The target was NrdH-redoxin, a small bacterial redox protein. Its site combined an acidic loop, two neighbouring aromatic residues and an arginine-bearing helix.

Target sequence: MHQIQLLVRKDCHLCHAARATVAEVTSRLNMEFSELDIDEHPELLSKHHEEVPVLFIDGQVRDFWTIDPQRLERLLSN

The starting design was a 76-residue minibinder: GLEELYNNMNVKIEDKGVTYLAQLKRIDGEWVVIRAKAVGKGFSIEIDSESQLPPSVAKALKEQAEKEVEEELANQ

Co-folded model of the target and the binder:
């Protein structure tokens, strides 16, 4: 239904919390998400390095830095 | 009301070639910019309060936050 991607960086403090939030919400909704390592994607690095972690839903940035679990659930329930 | 479910928004806008990343919180019914970062060619500046933003940028950030809330409510 939705394409859910979390753009992360190795050794990123905020990324651990963001990953946990996205995993918890998607698991409850029986959905999958993927992670992208920003350092493996030069185009994403140049564009997003200041806002990691970045949550993409269906190719659009919907949240960054900290992920709001209630808002994420609302976005995925459409 | 449903507005209480939308008290925190992280938004991104572009103004005159500068990207502004911001965390906003709704306090007493009004959006307030809690923190922001201005990113341009060759620079990145931390902004620790709304008063450090150009007024037009602060207004645009708040309008973007409200627009996203309105779009999300319309899709409920």
């Amino acid at each position: 239904m939705h394409q859910i991607q979390l753009l992360v960086r190795k050794d990123c403090h905020l990324c651990h919390a963001a990953r946990a939030t996205v995993a918890e919400v998607t698991s409850r909704l029986n959905m999958e998400f993927s992670e992208l390592d920003i350092d493996e994607h030069p185009e994403l690095l140049s564009k997003h390095h200041e806002e990691v972690p970045v949550l993409f839903i269906d190719g659009q940035v919907r949240d960054f830095w900290t992920i709001d679990p209630q808002r994420l659930e609302r976005l995925l329930s459409n | 009301g449903l507005e209480e479910l939308y008290n925190n928004m992280n938004v991104k806008i572009e103004d005159k070639g500068v990207t502004y990343l911001a965390q906003l919180k709704r306090i007493d019914g009004e959006w307030v910019v809690i923190r922001a970062k201005a990113v341009g060619k060759g620079f990145s500046i931390e902004i620790d309060s709304e008063s450090q933003l150009p007024p037009s940028v602060a207004k645009a950030l708040k309008e973007q936050a409200e627009k996203e809330v309105e779009e999300e409510l319309a899709n409920q």

The binder's strands lay against the target's acidic E50 and E51 and aromatic F64 and W65, while its opening loop and long helix reached R74 and R71. All structures and binding outcomes here were computational predictions, not experimental measurements.

## Mutant 1: R35M/S44V

Binder R35, on the third strand, rested against target W65, while S44 only grazed target E50. The pair of swaps was predicted to improve binding and gave the new working design. M35 kept the tryptophan contact and V44 settled against E50, although binder K37 lost its hydrogen bond to E50's backbone. More nonpolar packing may have helped, but neither swap was tested alone.

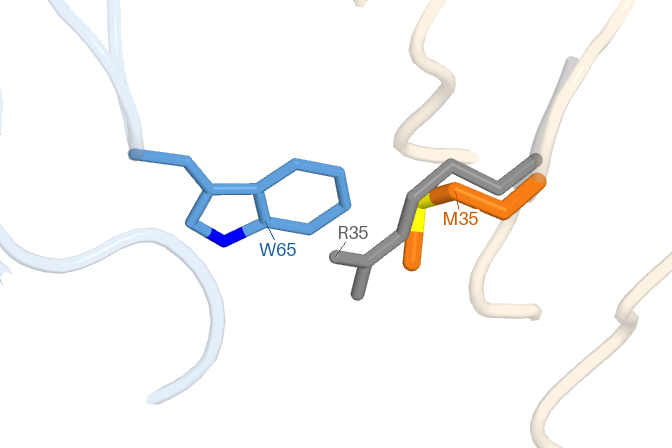
R35M beside target W65, with the old side chain gray, the new one orange and the target's residues blue. These views use one predicted model apiece and draw its polar contacts as dashes; the discussion ignores those that don't recur across predictions.

## Mutant 2: K37L

Binder K37, on the same strand, formed a salt bridge with target E50 and leaned on W65. Predicted binding was reduced, so lysine stayed. Leucine still touched W65 but could not pair with the glutamate, which probably explained the loss.

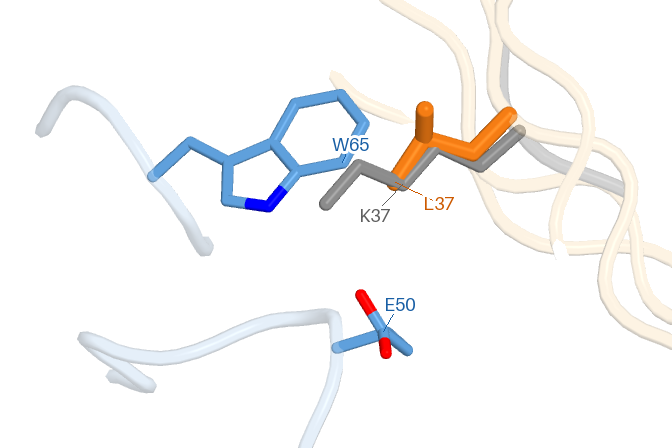
K37L with target E50 and W65.

## Mutant 3: K12R/S56E/N75S

On the binder's first strand, K12 paired with target E51. In its helix, S56 had no lasting contact and N75 just brushed target N78. Predicted binding was improved, and all three swaps were carried forward. R12 retained the salt bridge and reached target K47, while E56 and S75 made no steady contact. Arginine's longer reach was a plausible cause, though it was not isolated.

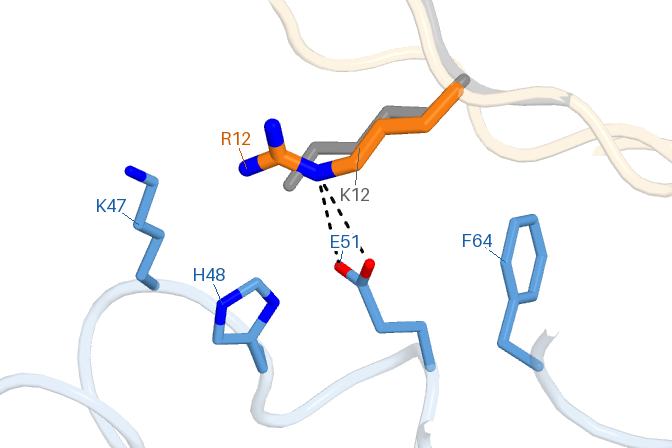
K12R among target K47, H48, E51 and F64.

## Mutant 4: L21K/K37H

Binder L21, on the second strand, nestled among target E50, E51, F64 and W65, while K37 touched E50 and W65. These swaps were predicted to impair binding severely and were dropped. The complex could not be modelled reliably. Burying a charge beside aromatic rings and removing the E50 salt bridge could both have contributed.

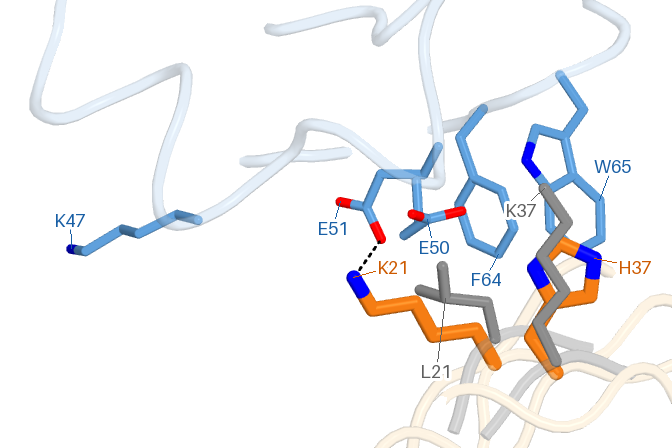
L21K/K37H with target K47, E50, E51, F64 and W65.

## Mutant 5: K37V

Here valine replaced the binder lysine that spanned target E50 and W65. Predicted binding was greatly reduced, and the working design stood. V37 kept only the W65 contact, again suggesting that the charge pair mattered.

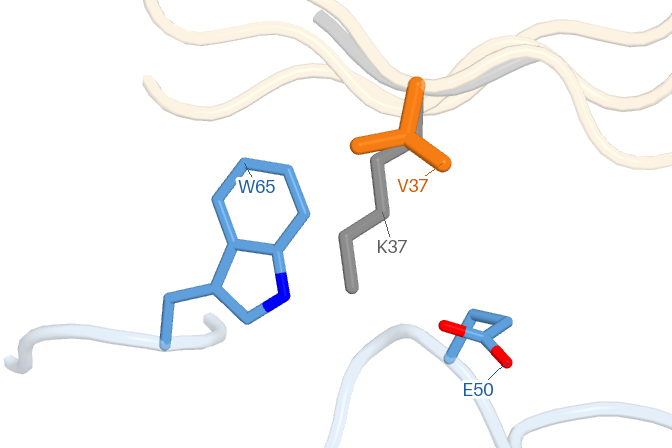
K37V beside target E50 and W65.

## Mutant 6: L21G

This swap removed the binder side chain lying among target E50, E51, F64 and W65. It was predicted to impair binding and was discarded. Glycine scarcely reached the two rings, and binder R12 shifted from target K47 toward E51 and F64. The missing leucine probably left a hollow in the interface.

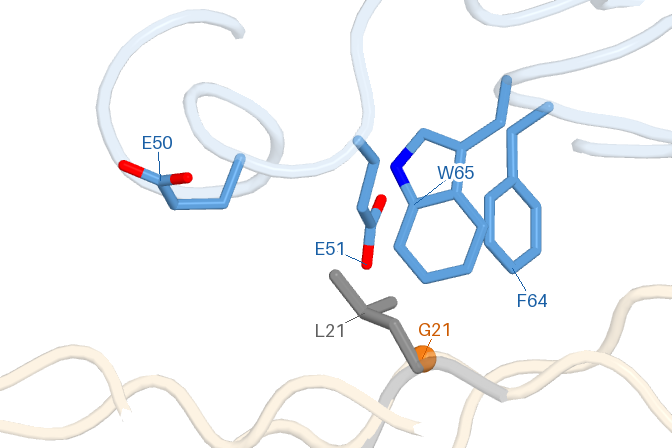
L21G with target E50, E51, F64 and W65.

## Mutant 7: M9R/R12A

Binder M9 lay against target R71, and R12 contacted target K47 and E51. Predicted binding was essentially unchanged, and neither swap was kept. R9 brought a like charge near R71, while A12 touched F64 and had no salt bridge. Binder N10 and E68 also lost their bonds to target D63 and R71, respectively. The contacts did not explain why this cost so little.

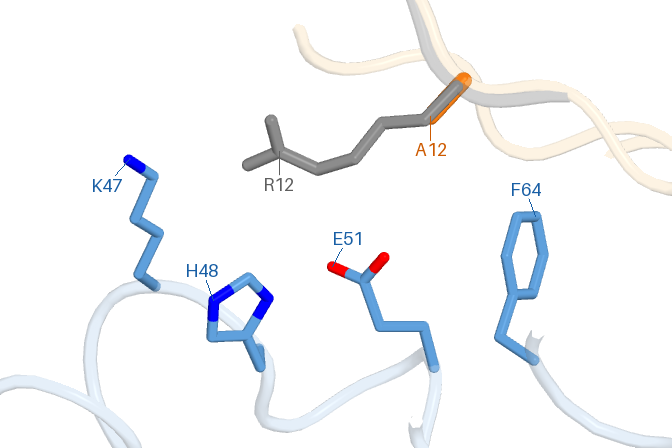
R12A among target K47, H48, E51 and F64.

## Mutant 8: M9Y/L21M/A22P

Binder M9 touched target R71, L21 sat between the acidic loop and the aromatic pair, and A22 skimmed those rings. Predicted binding was sharply reduced, and the mutant was set aside. No reliable arrangement of the complex emerged. Proline lacks a backbone hydrogen-bond donor and may have disrupted the second strand, but the other swaps could have shared the blame.

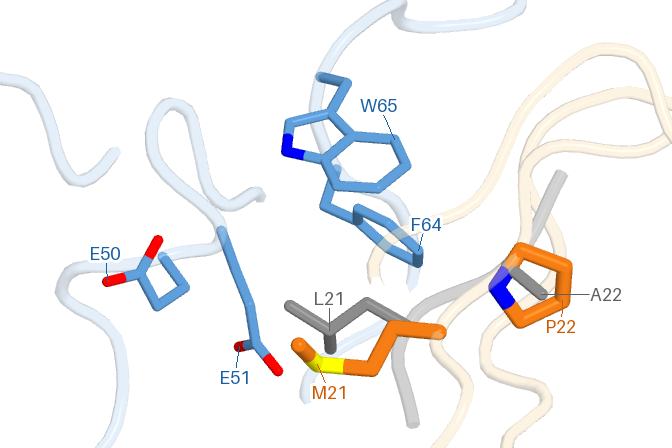
L21M/A22P with target E50, E51, F64 and W65.

## Mutant 9: M35D

Binder M35 rested on target W65. Aspartate was predicted to impair binding, so methionine remained. D35 hardly met the ring, probably because a short, charged side chain covers an aromatic surface less well than methionine or arginine's long stem.

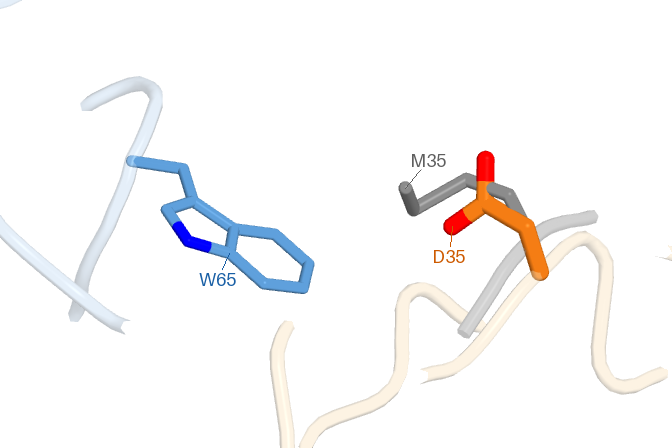
M35D beside target W65.

## Mutant 10: A38I

Binder A38, on the third strand, had no lasting contact with the target. The swap was predicted to improve binding and joined the working design. I38 made no steady contact either, so the interface offered no direct explanation. Isoleucine favors strands and may have steadied the one carrying M35, K37 and V39.

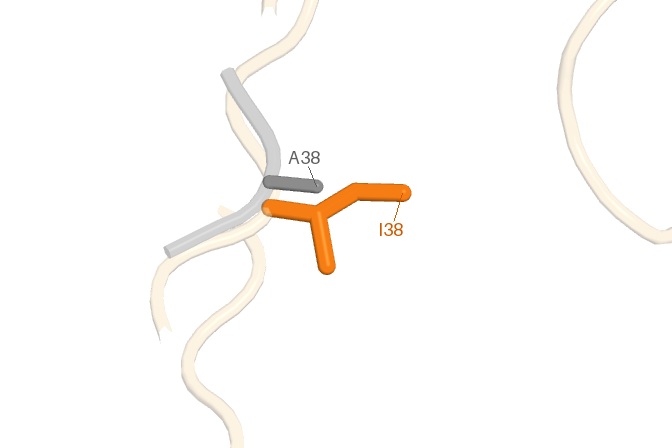
A38I, with no target residue near enough to be drawn.

## Mutant 11: R12K/Y20W/A58V

By now, binder R12 paired with target E51, touched K47 and F64, and hydrogen-bonded to K47's backbone. Binder Y20 and A58 had no steady target partners. Predicted binding was reduced, and the swaps were dropped. K12 contacted only E51, and W20 and V58 gained no partners. Losing arginine's extra contacts might have mattered, but alanine had been tolerated here in mutant 7, so the cause remained uncertain.

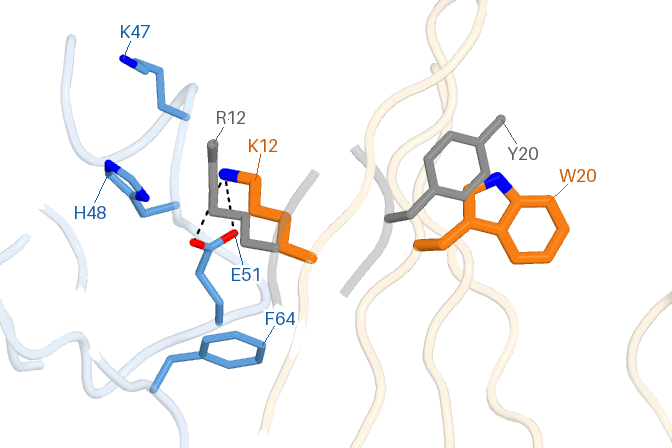
R12K/Y20W with target K47, H48, E51 and F64.

## Mutant 12: K37I

Isoleucine took the place of binder K37, the partner of target E50 and W65. This was predicted to impair binding greatly, and lysine was retained. I37 touched both residues but formed no salt bridge. Binder M9 also left target R71, and N10 lost its bonds to target D63 and T66. Nonpolar bulk apparently could not replace the positive charge.

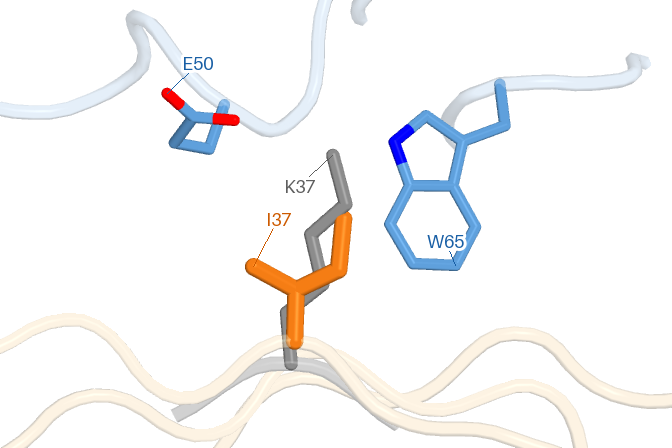
K37I beside target E50 and W65.

## Mutant 13: L5D

Binder L5, in the opening loop, lay against target R74 and made a backbone hydrogen bond to it. Predicted binding was about the same, and the working design kept leucine. D5 lost the packing but preserved the hydrogen bond, suggesting that this side chain mattered little.

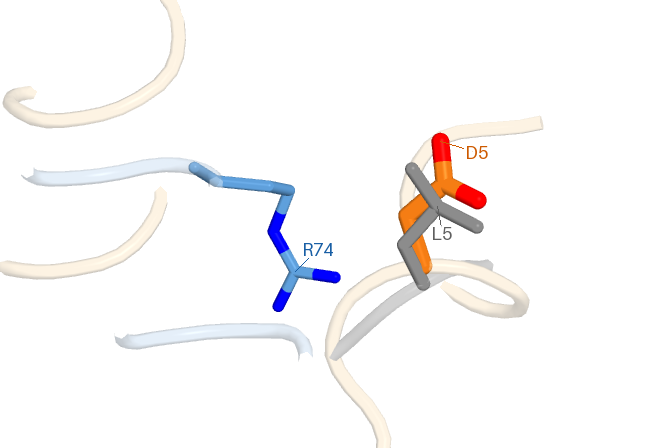
L5D beside target R74.

## Mutant 14: A22L

Binder A22 made only glancing contact with target F64 and W65. With leucine, predicted binding was reduced, so alanine stayed. L22 merely grazed F64, while binder R12 lost target K47 and E68 lost its salt bridge to target R71. The added bulk may have nudged the binder out of position.

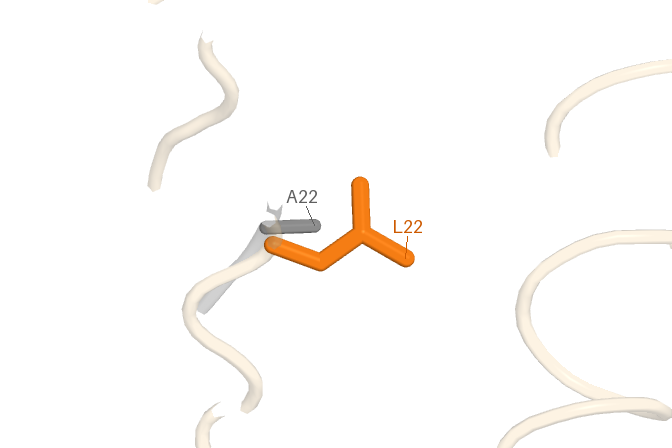
A22L, with no target residue close enough to be shown.

## Mutant 15: M9E/V39I/V44K

Binder M9 touched target R71, while V39 and V44 both met target E50. The combination was predicted to impair binding severely and was not kept. E9 formed a salt bridge with R71, K44 formed one with E50, and I39 held its contact, but binder E68 lost its own bridge to R71. These changes did not readily explain so large a drop.

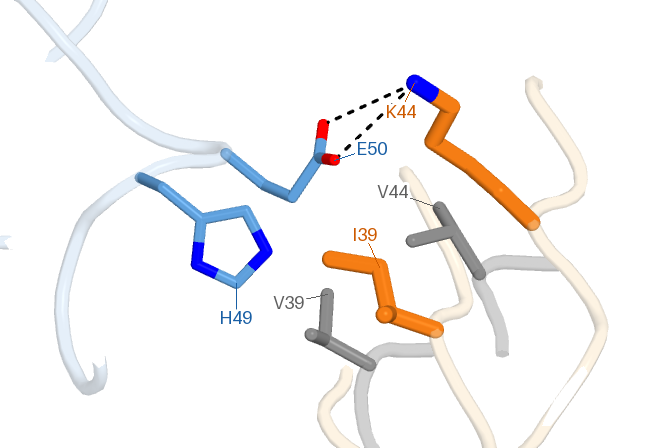
V39I/V44K with target H49 and E50.

## Mutant 16: N10H/V11W/E68D

Binder N10 touched target F64 and hydrogen-bonded to D63 and the backbone of F64 and T66. Binder V11 brushed F64, and E68 paired with target R71. Predicted binding was greatly reduced, and the swaps were rejected. H10 kept only the F64 packing, while W11 and D68 had no steady contacts. The lost hydrogen bonds and salt bridge were likely causes, though their shares could not be separated.

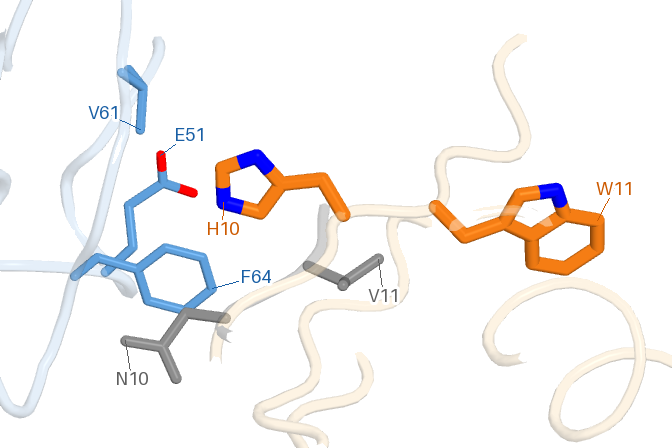
N10H/V11W with target E51, V61 and F64, the old binder laid onto the new pose.

## The final design

The best design was mutant 10, which carried K12R/R35M/A38I/S44V/S56E/N75S relative to the start. Its predicted binding was greatly improved, and its interface was modelled with confidence.

Final sequence: GLEELYNNMNVRIEDKGVTYLAQLKRIDGEWVVIMAKIVGKGFVIEIDSESQLPPEVAKALKEQAEKEVEEELASQ

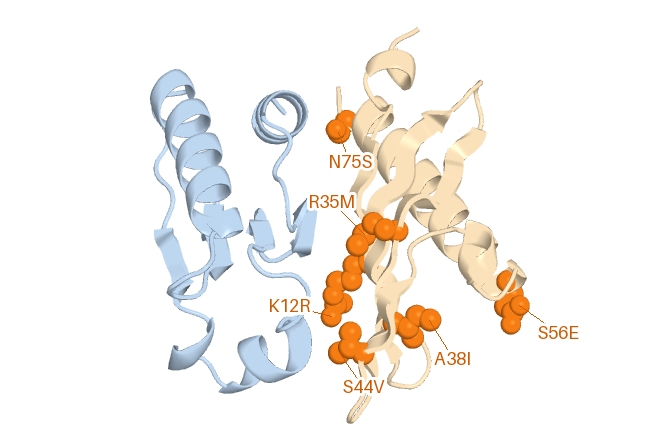
The whole final complex, with the target pale blue, the binder pale orange and the side chains that differ from the start as orange spheres.

## What this target wanted

Over target F64 and W65, the predictions favored nonpolar cover from binder L21 and M35. At the acidic loop, they favored binder K37 paired with target E50, with V39 and V44 packed alongside. Binder R12 spanned target K47 and E51, though the case for needing arginine was weaker.

The favored interface also kept binder N10 hydrogen-bonded to target D63, F64 and T66, and binder E68 and E72 paired with target R71, with E72 also reaching R62. Binder M9 lay on R71, and L5 and Y6 held target R74. Away from the target, isoleucine was preferred to alanine at binder position 38.

The predictions disfavored nonpolar replacements for K37, glycine at 21, aspartate at 35 and leucine at 22. New salt bridges did not by themselves ensure better predicted binding.